# Editing a nanobody against a Brachyspira toxin

The target is a type II toxin-antitoxin system RelE/ParE family toxin from Brachyspira.

Target sequence: MNIEFYKNSNGKEPVKDFIDSLSSDNKKLFSAKILTVSKLLQKDIISRELFKKISEDIWEIRFKNIRVFVFIKNYNMYLLHAIIKKRDDIPKRDLNLAIKRAKEIKDYIK

Starting nanobody: QVQLQESGGGLVQAGGSLRLSCAASGSISSLPTMGWYRQAPGKQREFVAISVDGVPVYAGSVKGRFTISRDNAKNTVYLQMNSLEPEDTAVYYCNVLNGFREYWGQGTQVTVSA

All structures and binding outcomes here are computed predictions, not laboratory measurements.

## CDR2 and CDR1

The binder's Asp53 forms a salt bridge with target Lys33. Would Asp53→Tyr make the nanobody hold on more firmly? No, the predicted hold is far weaker, so the starting sequence remains the working design. The tyrosine cannot be placed reliably, but losing the negative charge opposite the lysine is a likely cause.

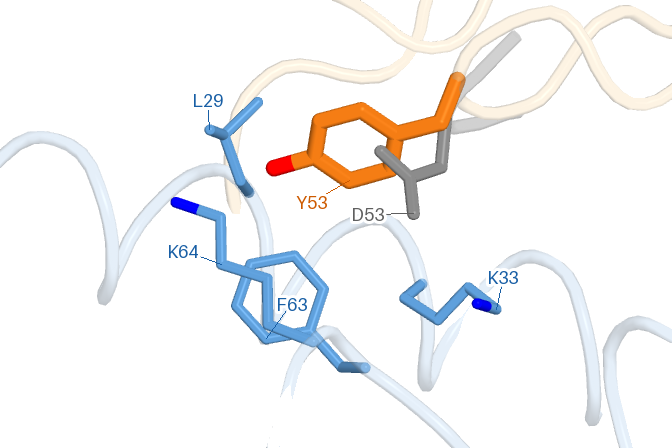
Asp53→Tyr, with the old side chain gray, the new one orange, and target Leu29, Lys33, Phe63 and Lys64 blue. The close-ups each come from a single predicted structure, whose polar contacts are dashed; the text counts only contacts that most of the models share.

The binder's Thr33 grazes target Ala32 and Thr36, while its Pro56 has no lasting contact. Would you keep Thr33→Ser/Pro56→Ser? Keep it: predicted binding improves, and this becomes the working design. Ser33 hydrogen-bonds to target Thr36, and binder Asp53 now also rests against target Lys33. The smaller serine may position its hydroxyl more easily, though either edit could be responsible.

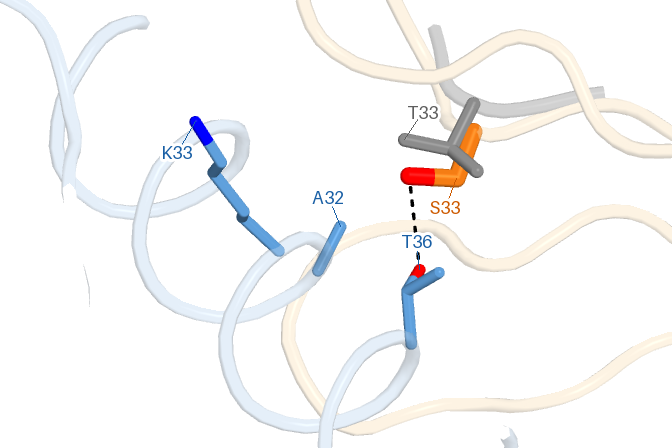
Thr33→Ser beside target Ala32, Lys33 and Thr36.

The binder's Ile50 leans on target Thr36. Does Ile50→Met improve affinity? No, predicted affinity is about level, and isoleucine stays. Methionine only brushes the threonine, but new packing elsewhere, including binder Tyr37 and Glu102 against target Lys39, may compensate.

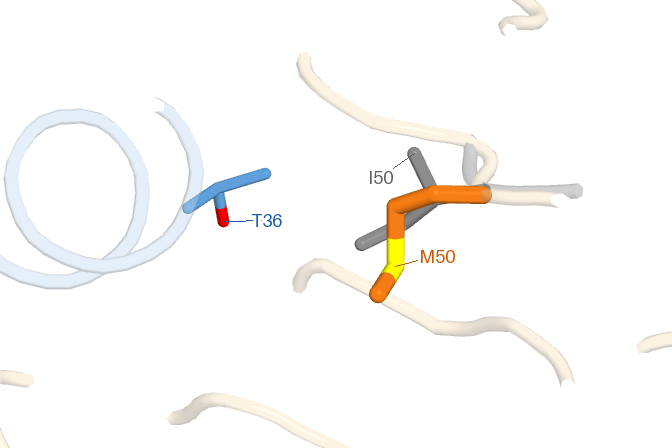
Ile50→Met beside target Thr36.

## CDR3 and the target helix

The binder's Leu97 sits against target Leu35 and Thr36, and its Asn98 skims target Lys28 and Ala32. Would Leu97→Ile/Asn98→Asp give a firmer grip? Yes, the modelled grip is firmer, and both edits carry forward. Ile97 extends its packing to target Ala32 and Lys39, while Asp98 forms a salt bridge with target Lys28. Better shape, complementary charge or both could explain the gain.

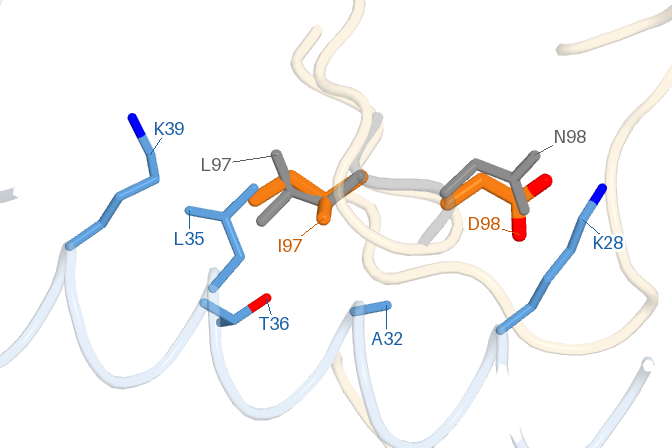
Leu97→Ile/Asn98→Asp with target Lys28, Ala32, Leu35, Thr36 and Lys39.

The binder's Ile97 now lies along the target helix from Ala32 to Lys39. Would you keep or drop Ile97→Pro? Drop it: predicted binding suffers badly. Proline reaches only target Ala32, and binder Ile50 loses target Thr36. The ring probably covers too little of the helix, and may also distort the binder's backbone.

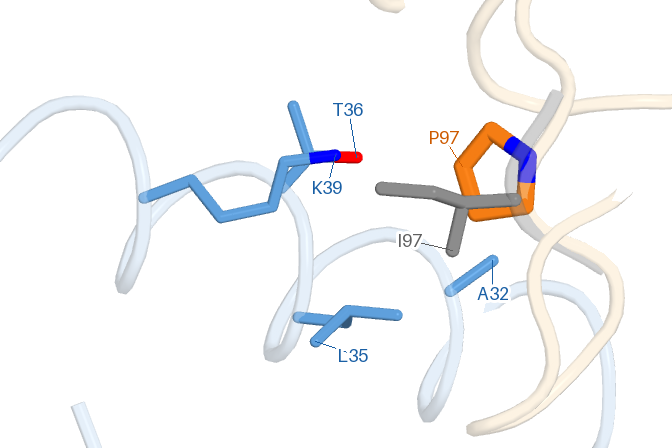
Ile97→Pro facing target Ala32, Leu35, Thr36 and Lys39.

## Along CDR1 and CDR2

The binder's Leu31 touches target Leu29, and its Val57 touches target Leu40 and Ser47. Does Leu31→Arg/Val57→His raise affinity? No, computed affinity drops, and the pair is discarded. Arg31 keeps its contact but brings a positive charge near target Lys64, while His57 trades target Leu40 for Ile45. Repulsion and a poorer hydrophobic fit are both plausible causes.

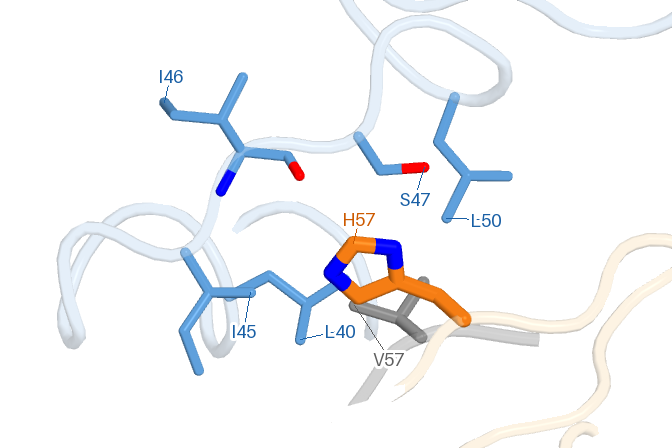
Val57→His among target Leu40, Ile45, Ile46, Ser47 and Leu50.

The binder's Ser29 rests on target Lys28, and its Val55 on target Glu49 and Leu50. Would Ser29→Tyr/Val55→Arg tighten the hold? No, the predicted hold loosens, so neither edit stays. Tyr29 adds contact with target Asp25, and Arg55 keeps valine's neighbors without forming a salt bridge to the glutamate. Binder Val57 loses target Leu40, suggesting that the added bulk disturbs nearby packing.

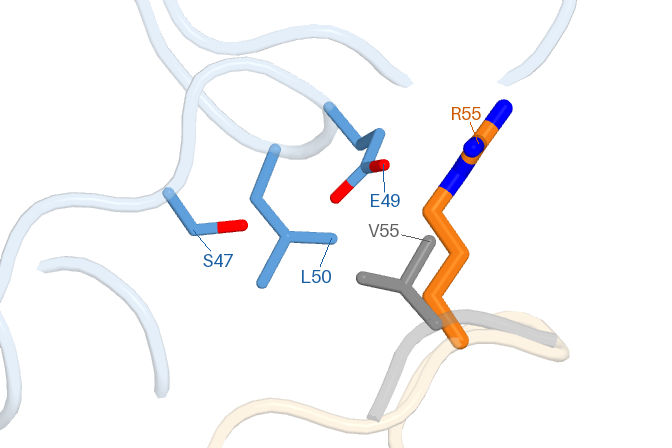
Val55→Arg near target Ser47, Glu49 and Leu50.

The next trial returns to binder Ile50, against target Thr36. Is Ile50→Lys one to keep or drop? Either would do: predicted binding hardly shifts, and the working design retains isoleucine. Lysine meets the same threonine, perhaps using its hydrocarbon stem as a substitute.

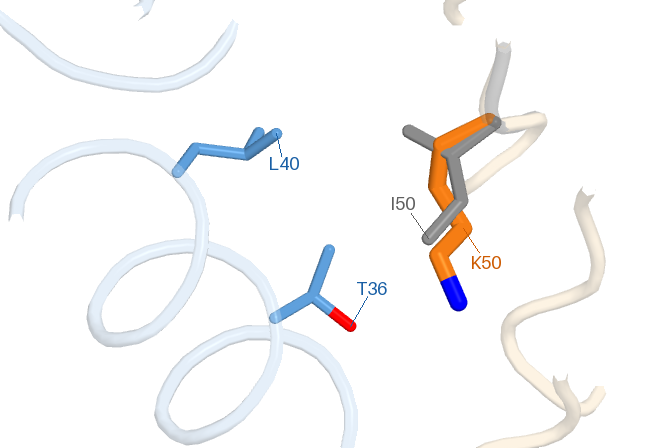
Ile50→Lys with target Thr36 and Leu40.

The binder's Met34 makes no consistent contact with the target. Does Met34→Ala improve affinity? Yes, predicted affinity rises, and Ala34 joins the working design. Alanine has no stable target contact either, but binder Pro32 replaces binder Leu31 against target Leu29, and binder Ser29 leaves target Lys28. The contacts offer no direct explanation, though a smaller side chain might let CDR1 settle differently.

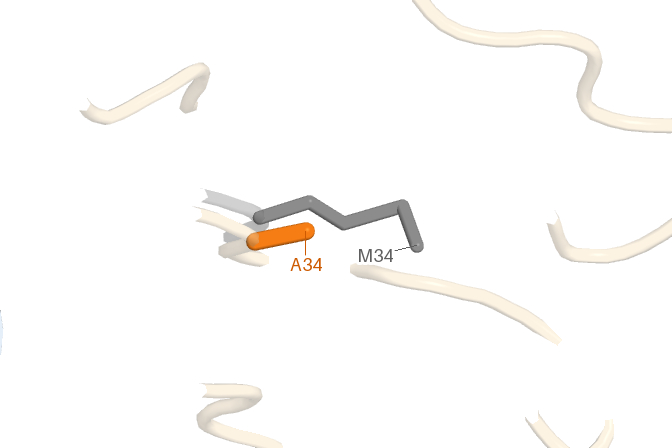
Met34→Ala, with no target residue near enough to draw.

## Across the three loops

The binder's Val57 contacts target Leu40, while its Gly99 makes backbone-to-backbone hydrogen bonds with target Lys28 and Ala32. Would Val57→Ser/Gly99→Tyr hold the target more firmly? No, it is predicted to hold far less firmly, and is set aside. Ser57 hydrogen-bonds to target Ser47 instead, and Tyr99 lies against target Lys27 and Lys28 without glycine's backbone bonds. A bulky ring may block the backbones' close approach, although the lost valine packing could also matter.

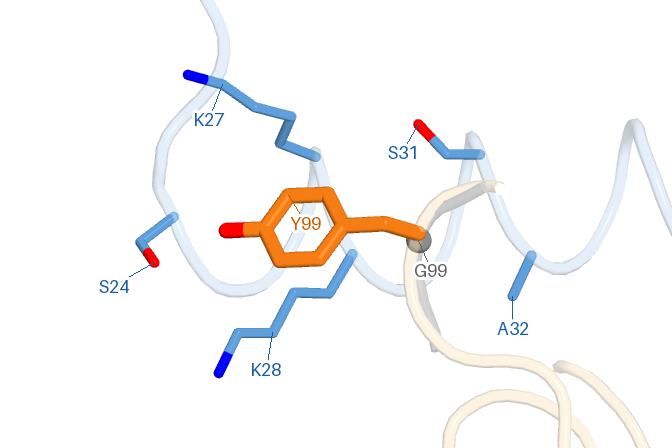
Gly99→Tyr with target Ser24, Lys27, Lys28, Ser31 and Ala32.

In the working design, binder Ile97 covers target Ala32, Leu35 and Lys39. Would you keep Ile97→Val? It makes little difference to predicted binding, so isoleucine remains. Valine retains target Ala32 and Leu35, and binder Asn95 picks up a hydrogen bond to target Lys39. Branched like isoleucine, valine seems to preserve the essential fit.

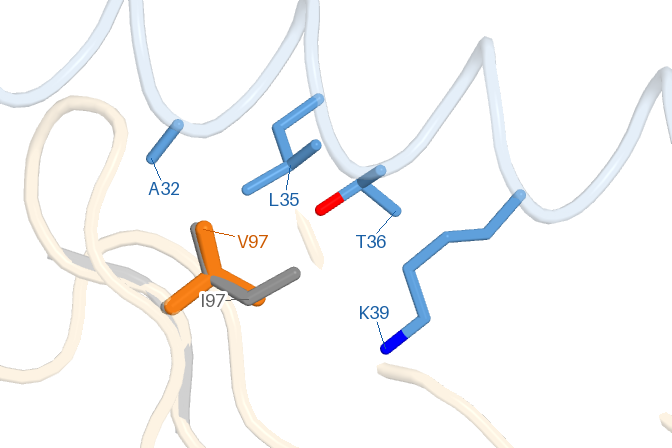
Ile97→Val facing target Ala32, Leu35, Thr36 and Lys39.

The binder's Ile50 now touches target Thr36 and Leu40, while its Ile97 still covers the same helical patch. Does Ile50→Leu/Ile97→Pro increase affinity? No, computed affinity falls sharply, and both isoleucines stay. The new leucine preserves its position's contacts, but Pro97 reaches only target Ala32. Binder Gly99 loses its backbone bond to target Lys28, even as binder Asp98 regains a salt bridge there. Proline is the likely culprit, given its earlier effect alone.

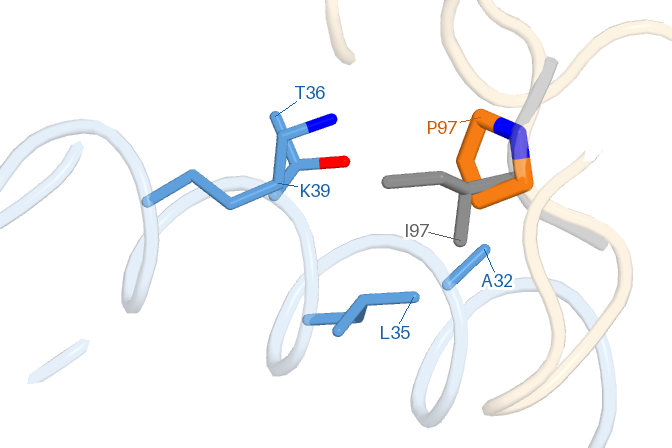
Ile97→Pro beside target Ala32, Leu35, Thr36 and Lys39.

The binder's Ser33 hydrogen-bonds to target Thr36, and its Ala34 has no regular target partner. Would Ser33→Thr/Ala34→Met, restoring the original residues, strengthen the grip? No, the modelled grip weakens, so Ser33 and Ala34 remain. Thr33 still makes the hydrogen bond, but binder Pro32, Tyr37 and Ile50 lose packing against target Leu29, Lys39 and Thr36, respectively. Methionine's return may be enough to explain this, so serine's advantage over threonine is unproven.

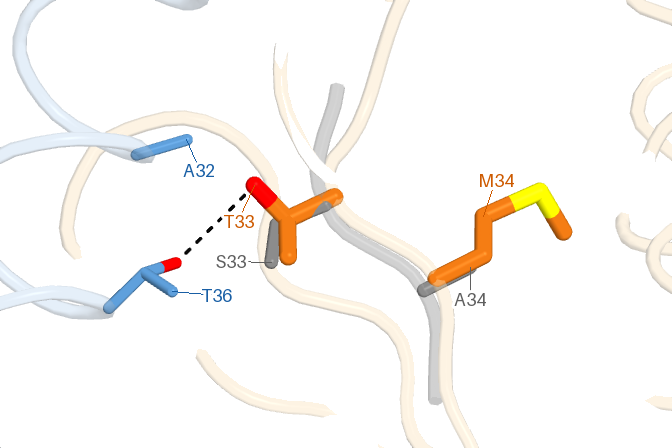
Ser33→Thr/Ala34→Met with target Ala32 and Thr36.

## CDR3 and the CDR2 turn

The binder's Asn95 lightly touches target Lys39. Would you keep or drop Asn95→Phe? Drop it: binding is expected to suffer. Phenylalanine finds no lasting target contact, and binder Tyr37 stops packing against that lysine. The large nonpolar ring may disrupt the side chains around the charge.

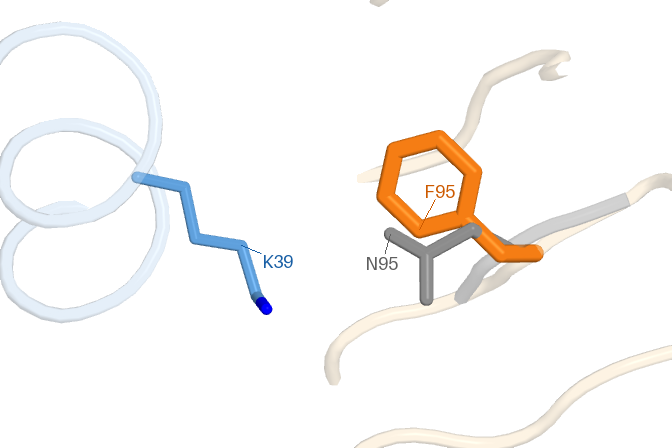
Asn95→Phe near target Lys39.

The binder's Phe100 nestles among target Ile3, Phe5, Ser31 and Ile34. Does Phe100→Leu improve affinity? No, predicted affinity declines, and phenylalanine stays. Leucine touches only target Ser31. Although hydrophobic, it apparently lacks the reach and broad face needed to fill this space between strand and helix.

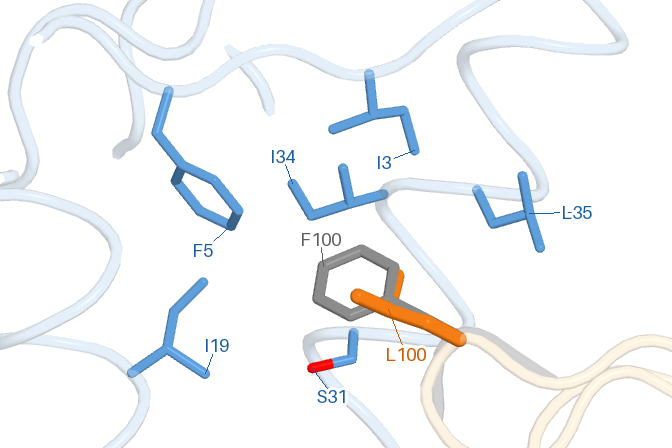
Phe100→Leu among target Ile3, Phe5, Ile19, Ser31, Ile34 and Leu35.

The binder's Val55 meets target Glu49 and Leu50, and its Gly99 bonds to the target backbone at Lys28 and Ala32. Would Val55→Ile/Gly99→Thr give a firmer hold? No, the predicted hold is weaker, and the working design is unchanged. Ile55 keeps the same partners, but Thr99 presses on target Ser31 and loses the Lys28 bond. Binder Val57 also slips off target Leu40. Crowding at position 99 again seems plausible, though neither edit is tested alone.

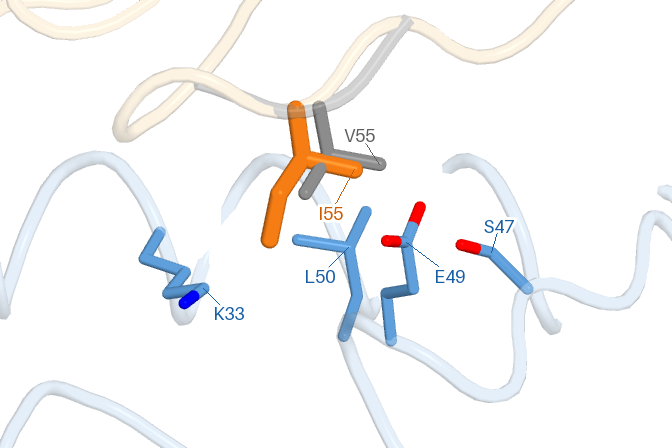
Val55→Ile with target Lys33, Ser47, Glu49 and Leu50.

## The whole interface

The best design carries Thr33→Ser/Met34→Ala/Pro56→Ser/Leu97→Ile/Asn98→Asp and is predicted to bind far better than the starting nanobody.

Final sequence: QVQLQESGGGLVQAGGSLRLSCAASGSISSLPSAGWYRQAPGKQREFVAISVDGVSVYAGSVKGRFTISRDNAKNTVYLQMNSLEPEDTAVYYCNVIDGFREYWGQGTQVTVSA

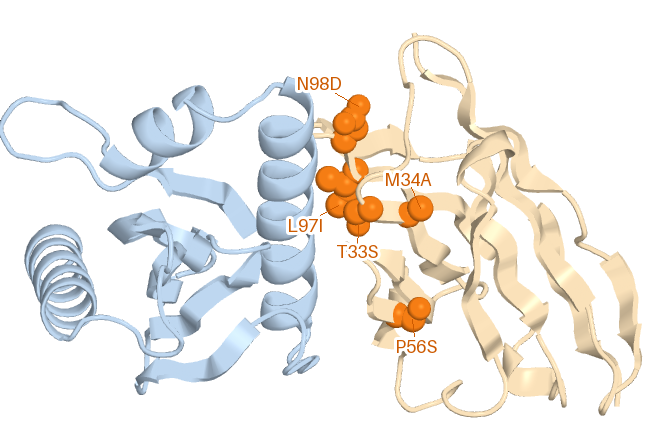
The final complex, with the target pale blue, the binder pale orange, and side chains that differ from the start as orange spheres.

The predictions favor a CDR3 that hugs the target helix: isoleucine or valine at 97, glycine at 99 for backbone hydrogen bonds, and aromatic Phe100 reaching target Ile3, Phe5 and Ile34. The binder's Phe47, Val52, Val55 and Val57 provide hydrophobic cover for target Leu40, Ile45 and Leu50. Binder position 50 is more forgiving, accepting methionine or lysine.

They also favor acids opposite the target's lysines, with binder Asp53 facing Lys33 and binder Glu102, assisted by Tyr37, facing Lys39. The salt bridge from binder Asp98 comes and goes. In CDR1, the favored combination is a small hydroxyl side chain at 33, bonding to target Thr36, and alanine rather than methionine at 34.

In the binder, the predictions argue against tyrosine at 53, phenylalanine at 95, proline at 97 and leucine at 100. Less certainly, because the evidence comes from paired edits, they discourage side chains at 99, polar replacements at 57, tyrosine at 29, and arginine at 31 or 55.